Interviewer: What surface of the target does the binder cover?

Designer: Mainly a short strand and its flanking helices, near the C-terminus of a DUF2513 domain-containing protein from Staphylococcus xylosus. The structures are predictions, and every change in binding comes from a model's assessment of them, not from measurement.

Interviewer: The target sequence is: MCKGVFYLKLNQDCLRDLMLELEDKLFINTHIYTDEFRTLEIFNKYSDEDVYYSLKQLIKMGLIDGATKNQAATVQPYYIDVYDIEPKGHEFLNNVRDENVWKETKKRISKFASVSIPVLQQVSKAVIQKMAGLS

The starting minibinder, our first parent, is: DDFEELELIIPVGKSGEKVIVIRGPNALIVKVPQEDGTLKITIYVRKEKAEEIIENVINKIEEWLDKLEEEEEEEEEEQ

Computed backbone of the complex, before any changes:
């Protein structure tokens, strides 16, 4: 039963919460490696699939610096190294950290089952501009 | 390079659609039905156009979904 790992959907709340926890836990010149990553509080709230998919998307899209390595067709990486948040990642957090901005962002995309990080970035930016009266 | 990849997953339950590729002047749109009955829409757009295009794309998809909901309501009433 080799199903559909490549059909994972981004959980928007998980993505935001993971970025917030990484911001809280990362320091200059520190790395979060495999064993430490697995102790993150994010795992108390979201499934392994949501957390690891969010992690991989954050790395792929350049919001954080890191790497993962998986055996084929597995969700859980056997190797993780996360060590920085990129400027693009900080910009995303600055936009979505505010609960009202995040609520309105989710409302804007509520008819979609999921959207990618670039879509979230553009939608959250538009929400902020609207709230500031710059629409 | 100069392109942004935008991905949106739509909870449309009607299956049987094939992969559809639509090429426009500013974007390439690929629609891929998923095993779980959703539709994955990937849009490759020039980075300088992404901000401009994303609201229009979301609006058009919402309009399409609203029309699908209207069609399903009419079919249920007729049956």
């Amino acid at each position: 039963m080799c199903k559909g790992v490549f059909y994972l959907k981004l959980n928007q709340d998980c993505l935001r919460d993971l970025m917030l926890e990484l911001e809280d836990k990362l320091f200059i010149n520190t790395h979060i490696y495999t064993d430490e990553f697995r102790t993150l509080e994010i795992f108390n709230k979201y499934s392994d699939e949501d957390v690891y998919y969010s992690l991989k998307q954050l790395i792929k899209m350049g919001l954080i610096d890191g790497a993962t390595k998986n055996q084929a067709a597995t969700v859980q990486p056997y190797y993780i190294d996360v060590y920085d948040i990129e400027p693009k990642g900080h910009e995303f957090l600055n936009n979505v950290r505010d609960e009202n901005v995040w609520k309105e962002t989710k409302k804007r995309i509520s008819k979609f089952a999921s959207v990618s990080i670039p879509v979230l970035q553009q939608v959250s930016k538009a929400v902020i501009q609207k709230m500031a009266g710059l629409s | 390079d100069d392109f942004e990849e935008l991905e949106l997953i739509i909870p449309v339950g009607k299956s049987g659609e094939k992969v559809i590729v639509i090429r426009g002047p500013n974007a390439l749109i690929v629609k891929v039905p998923q095993e779980d009955g959703t539709l994955k829409i990937t849009i490759y757009v020039r980075k300088e156009k992404a901000e401009e295009i994303i609201e229009n794309v979301i609006n058009k998809i919402e309009e399409w979904l609203d029309k699908l909901e209207e069609e399903e309501e009419e079919e249920e009433e007729e049956q």

How do they meet?

Designer: The binder's first strand pairs with the target's Ala113 to Ser116. That strand and the binder's helix cover the target's nonpolar Phe112, Val115, Pro118 and Val119, while acidic binder residues meet the target's Lys9, Arg108, Lys111 and Lys125.

Interviewer: Replacements are all in the binder. How does Glu7→Asp with Leu65→Val fare?

Designer: The pair scores below the parent. Asp7 keeps the first strand's hydrogen bonds to the target's Ser116, but on the helix, the shorter Val65 hardly reaches the target's Lys111. Either replacement could be responsible.

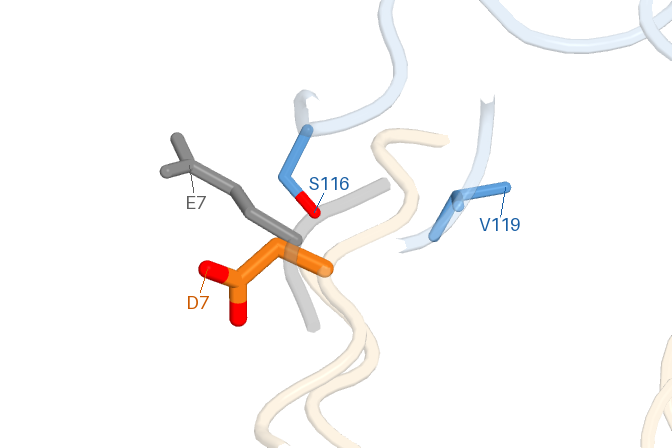
Glu7→Asp near the target's Ser116 and Val119, with the old side chain gray, the new one orange and target residues blue. Dashes in these pictures mark polar contacts in a single prediction; some don't hold up in repeat predictions, and the text doesn't count them.

Interviewer: What about Glu62→Gln, on the helix?

Designer: It underperforms in silico. Glu62 forms a salt bridge with the target's Arg108, whereas neutral Gln hydrogen-bonds to that arginine's backbone and touches Phe112. The charge seems to be worth more.

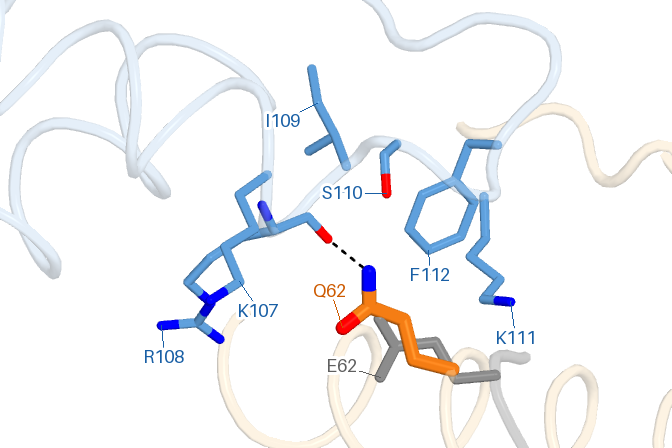
Glu62→Gln beside target residues Arg108, Lys111 and Phe112.

Interviewer: And Glu51→Lys, earlier in the helix?

Designer: It ranks level with the parent. Contact with the target's Gln122 and a salt bridge to Lys125 give way to a hydrogen bond with Gln129, so that bridge looks dispensable.

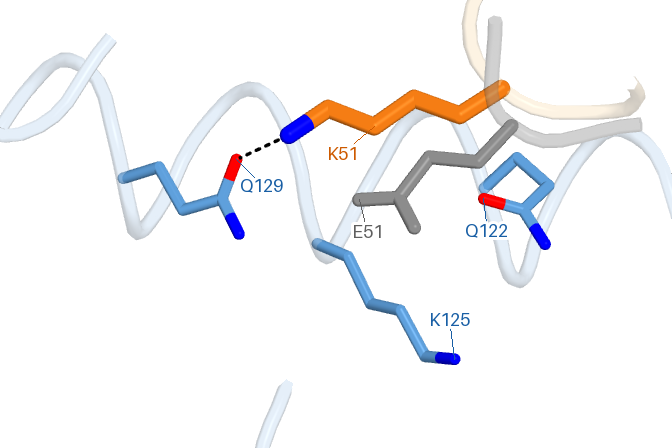
Glu51→Lys with the target's Gln122, Lys125 and Gln129.

Interviewer: What does Ile9→Val with Glu51→Gln do?

Designer: It comes out ahead in the prediction and becomes the parent. Val9 keeps the backbone pairing with the target's Ala113 and Ser114, though its side chain no longer lies against Lys9 or Ser114. Gln51 trades the Lys125 bridge for a hydrogen bond to Gln129. Lys51 makes that bond without benefit, so the contacts leave the gain unexplained.

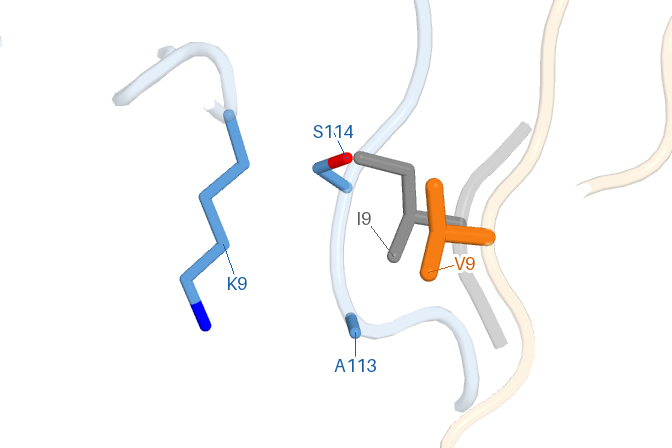
Ile9→Val beside the target's Lys9, Ala113 and Ser114.

Interviewer: How about Glu4→Asp with Ile58→Thr?

Designer: That is computed to be strongly unfavorable, with no reliable placement of the binder. In the parent, strand residue Glu4 rests on the target's Pro118, and helix residue Ile58 on Arg108 and Phe112. A small polar threonine may cover that aromatic ring poorly, but the shortened Asp4 could also contribute.

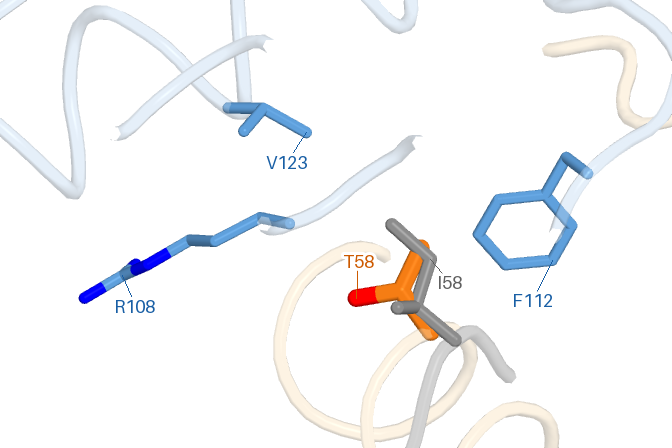
Ile58→Thr near the target's Arg108, Phe112 and Val123.

Interviewer: And Ile54→Val with Trp64→Tyr, both on the helix?

Designer: They tie with the parent in silico. Position 54 shifts its contact from the target's Val119 to Gln122, and neither aromatic residue at 64 touches the target consistently.

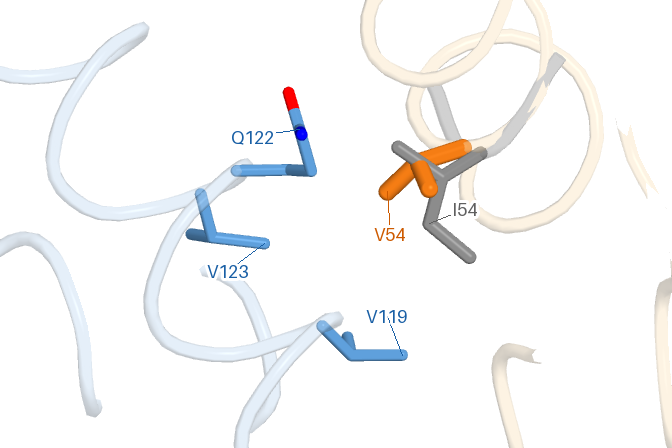
Ile54→Val among the target's Val119, Gln122 and Val123.

Interviewer: What about Ile54→Val alone?

Designer: It also scores level, with the same shift from Val119 to Gln122. Isoleucine's extra carbon seems unnecessary, but the parent stays.

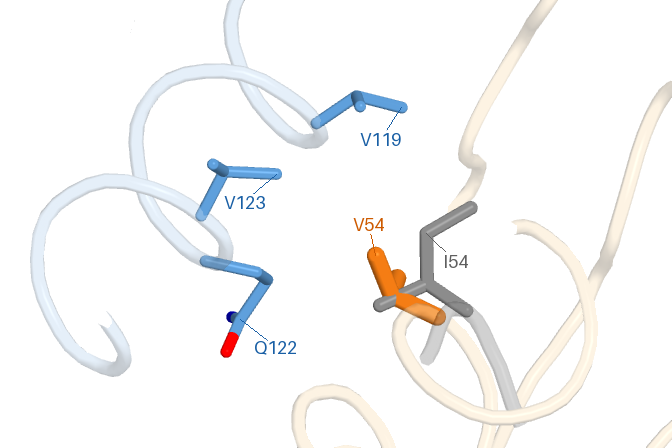
Ile54→Val alone, with the target's Val119, Gln122 and Val123.

Interviewer: How does Glu55→Met fare?

Designer: It outperforms the parent in silico and is carried forward. This helix position gives up a salt bridge with the target's Arg108 and settles against Val123 and Ala126, while the binder's Ile58 also leaves Arg108. Covering that nonpolar patch with a flexible, greasy side chain probably outweighs an exposed ion pair.

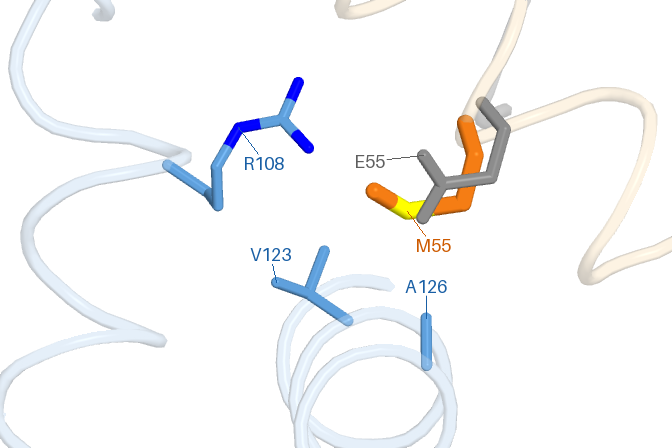
Glu55→Met with the target's Arg108, Val123 and Ala126.

Interviewer: And Ile10→Ala together with Ile54→Val?

Designer: The pair ranks better, giving a new parent. On the strand, Ala10 only grazes the target's Phe112, where isoleucine made firm contact, and Val54 retains Val119 and Gln122. Val54's earlier neutrality hints at Ala10, but that parent lacked Met55, and the contacts do not explain the improvement.

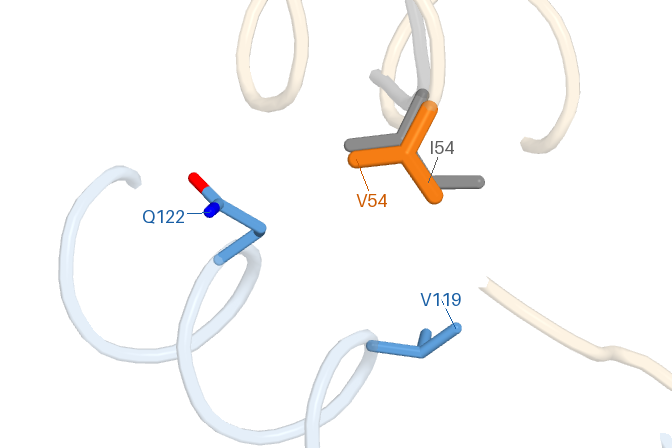
Ile54→Val against the target's Val119 and Gln122.

Interviewer: What does Leu6→Phe do on the first strand?

Designer: It comes out even in the prediction. The ring keeps the target's Pro118 and Val119 and adds Gln122, but the binder's Glu4 loses Pro118 and Gln122, and its Ala50 loses Gln122. Those changes may cancel, even with a new bridge from the binder's Glu69 to the target's Lys111.

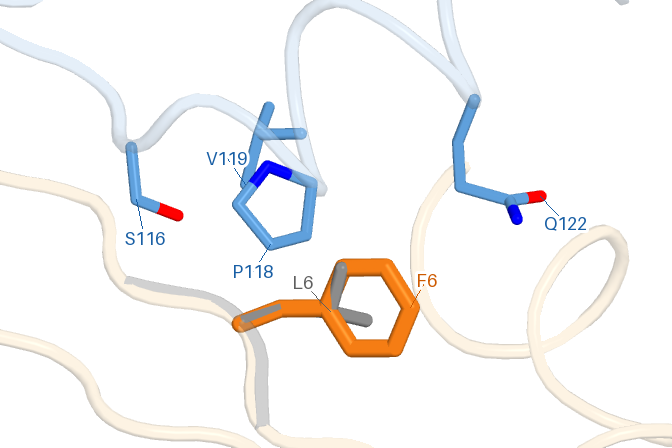
Leu6→Phe near the target's Pro118, Val119 and Gln122.

Interviewer: And Thr38→Ile, on the fourth strand?

Designer: It scores below the parent. Neither residue has a lasting target contact here, and the binder's Leu6 even gains one with the target's Gln122, so the interface offers no explanation.

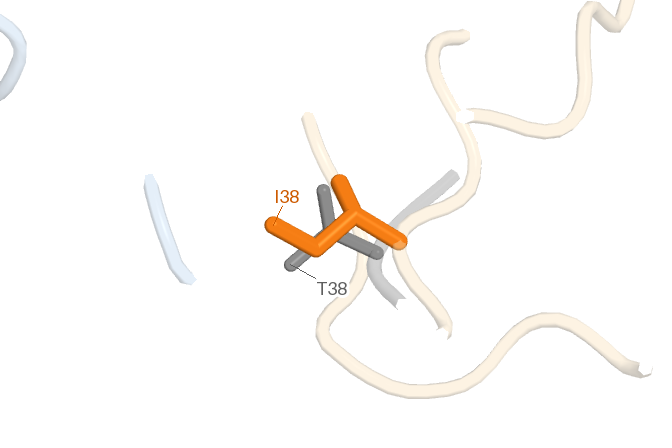
Thr38→Ile, with no target residue near enough to draw.

Interviewer: How about Glu5→Asp with Leu8→Pro?

Designer: They rank far worse, and the model finds no trustworthy binding arrangement. Glu5 only brushes the target's Pro118, but Leu8 nestles among Phe112, Val115 and Val119. Proline would remove that packing and distort the pairing strand, making it the likelier cause.

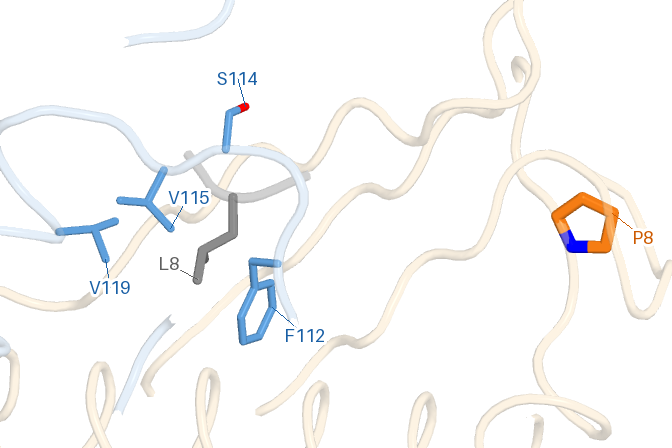
Leu8→Pro laid onto the parent's pose, with the target's Phe112, Val115 and Val119.

Interviewer: What about Lys49→Tyr with Asn59→Asp, on the helix?

Designer: The result is computed to be neutral. Position 49 stays clear of the target, while Asp59 turns a hydrogen bond with the target's Arg108 into a salt bridge. With the binder's Glu62 already there, more charge may add little.

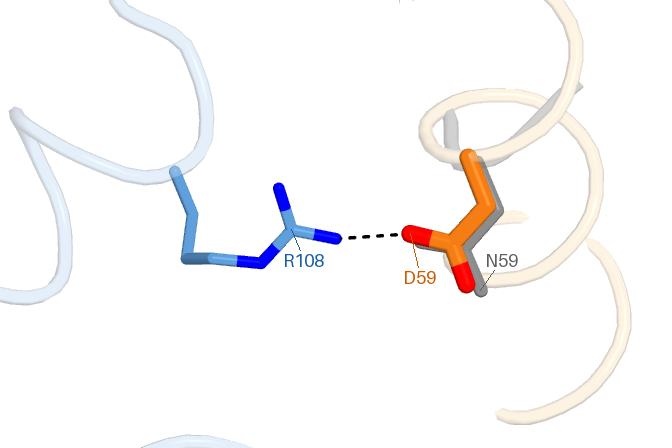
Asn59→Asp beside the target's Arg108.

Interviewer: And Leu6→Phe with Leu8→Met?

Designer: They score alongside the parent. Phe6 again reaches the target's Gln122 as the binder's Glu4 and Ala50 lose their contacts. Met8 keeps the target's Phe112 and Val115 but misses Val119, so a flexible nonpolar substitute appears tolerable.

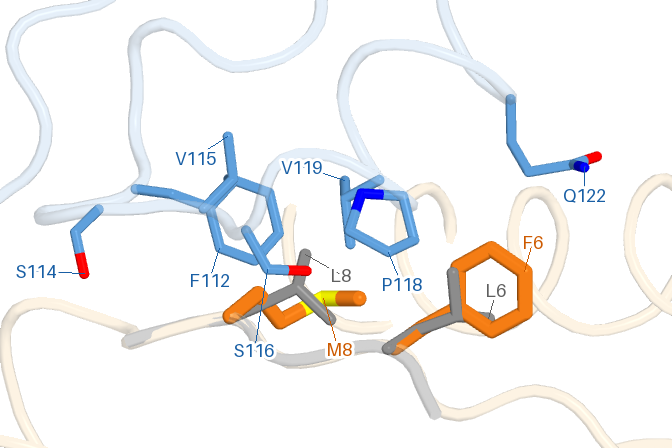
Leu6→Phe and Leu8→Met with the target's Phe112, Val115, Pro118, Val119 and Gln122.

Interviewer: How does Lys40→Ile with Glu62→Pro fare?

Designer: It falls far behind in the prediction. Position 40, on the fourth strand, has no stable target contact either way. Pro62 touches the target's Lys111 but forfeits the Arg108 bridge, and the binder's Asn59 loses Arg108 too. Proline probably disrupts the helix as well, though Ile40 may share the blame.

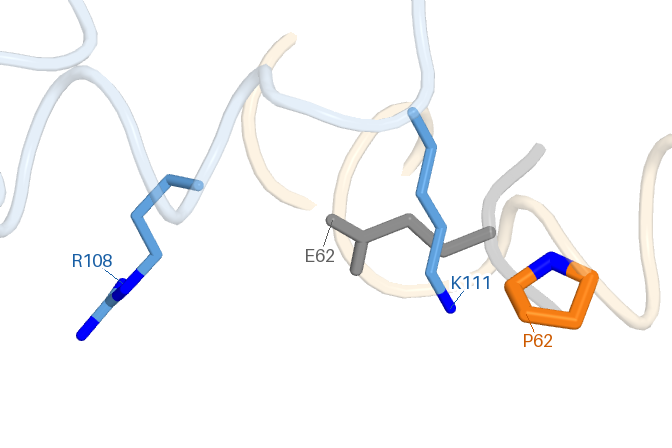
Glu62→Pro near the target's Arg108 and Lys111.

Interviewer: And Leu6→Pro?

Designer: It underperforms badly in silico, leaving the binder's position uncertain. Leucine and phenylalanine both cover the target's Pro118 and Val119. Proline has less reach and no backbone NH, so it probably spoils both packing and strand geometry.

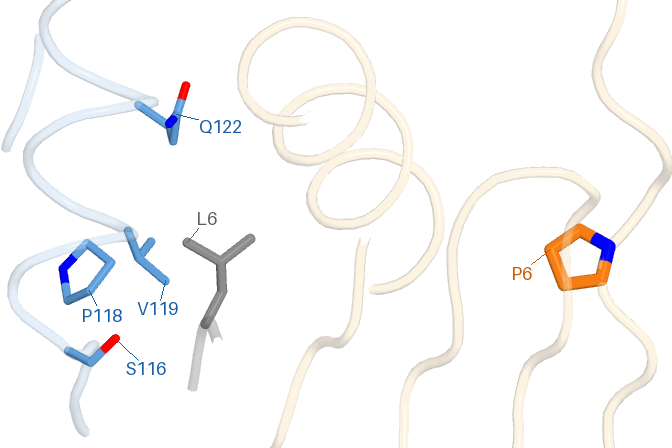
Leu6→Pro laid onto the parent's pose, with the target's Ser116, Pro118, Val119 and Gln122.

Interviewer: What does Gln51→Met do?

Designer: It ranks on a par with the parent. Both residues touch the target's Ala126 and make a backbone hydrogen bond with Gln122. Methionine swaps the Gln129 hydrogen bond for packing against Lys125 and Gln129, apparently a fair exchange.

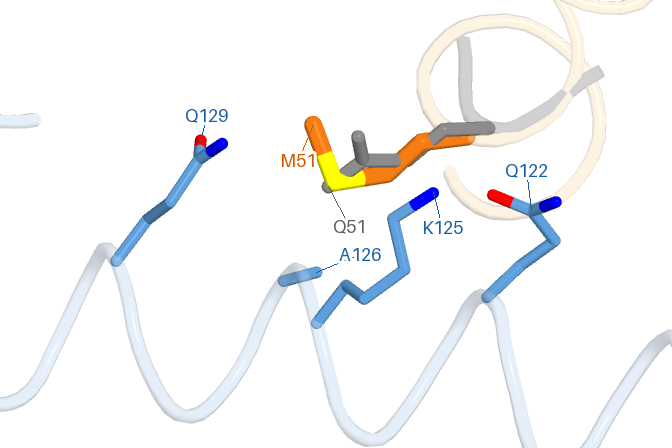
Gln51→Met among the target's Gln122, Lys125, Ala126 and Gln129.

Interviewer: And Leu8→Trp with Glu69→Asp?

Designer: They score far below the parent. Trp8 still touches the target's Phe112, Val115 and Val119, but the binder's Val54 loses Val119, suggesting crowding. On the helix, Asp69 drops a faint contact with the target's Lys111. Tryptophan's bulk is the likelier cause, though this round cannot separate them.

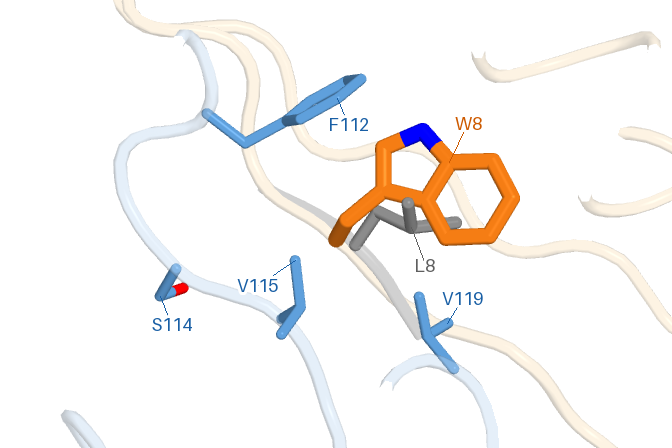
Leu8→Trp against the target's Phe112, Val115 and Val119.

Interviewer: Which design is best overall?

Designer: The one carrying Ile9→Val, Ile10→Ala, Glu51→Gln, Ile54→Val and Glu55→Met. It ranks far better than the start, with a confidently predicted interface.

Its sequence is: DDFEELELVAPVGKSGEKVIVIRGPNALIVKVPQEDGTLKITIYVRKEKAQEIVMNVINKIEEWLDKLEEEEEEEEEEQ

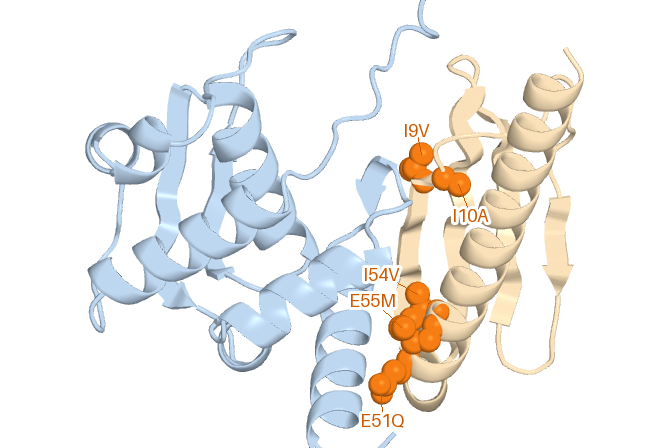
The final complex, with the target pale blue, the binder pale orange and side chains that differ from the start as orange spheres.

Interviewer: So what does this target want from a binder?

Designer: The predictions favor an unbroken strand whose positions 7 and 9 pair with the target's Ala113, Ser114 and Ser116. They favor leucine or phenylalanine at binder position 6, over the target's Pro118 and Val119, and leucine or methionine at 8, against Phe112 and Val115. Smaller side chains are accommodated at 9 and 10.

On the binder's helix, they favor methionine at 55 for the target's Val123 and Ala126, valine or isoleucine at 54, and glutamate at 62 for Arg108, while 51 is permissive. The best design also keeps Ile58 and Ile61 on the target's Phe112, and Leu65 and Asp66 on Lys111.

The predictions argue against proline at binder position 6, a neutral residue at 62 and isoleucine at 38. Proline at 8 or 62, tryptophan at 8 and threonine at 58 also look risky, although each appears only alongside another replacement.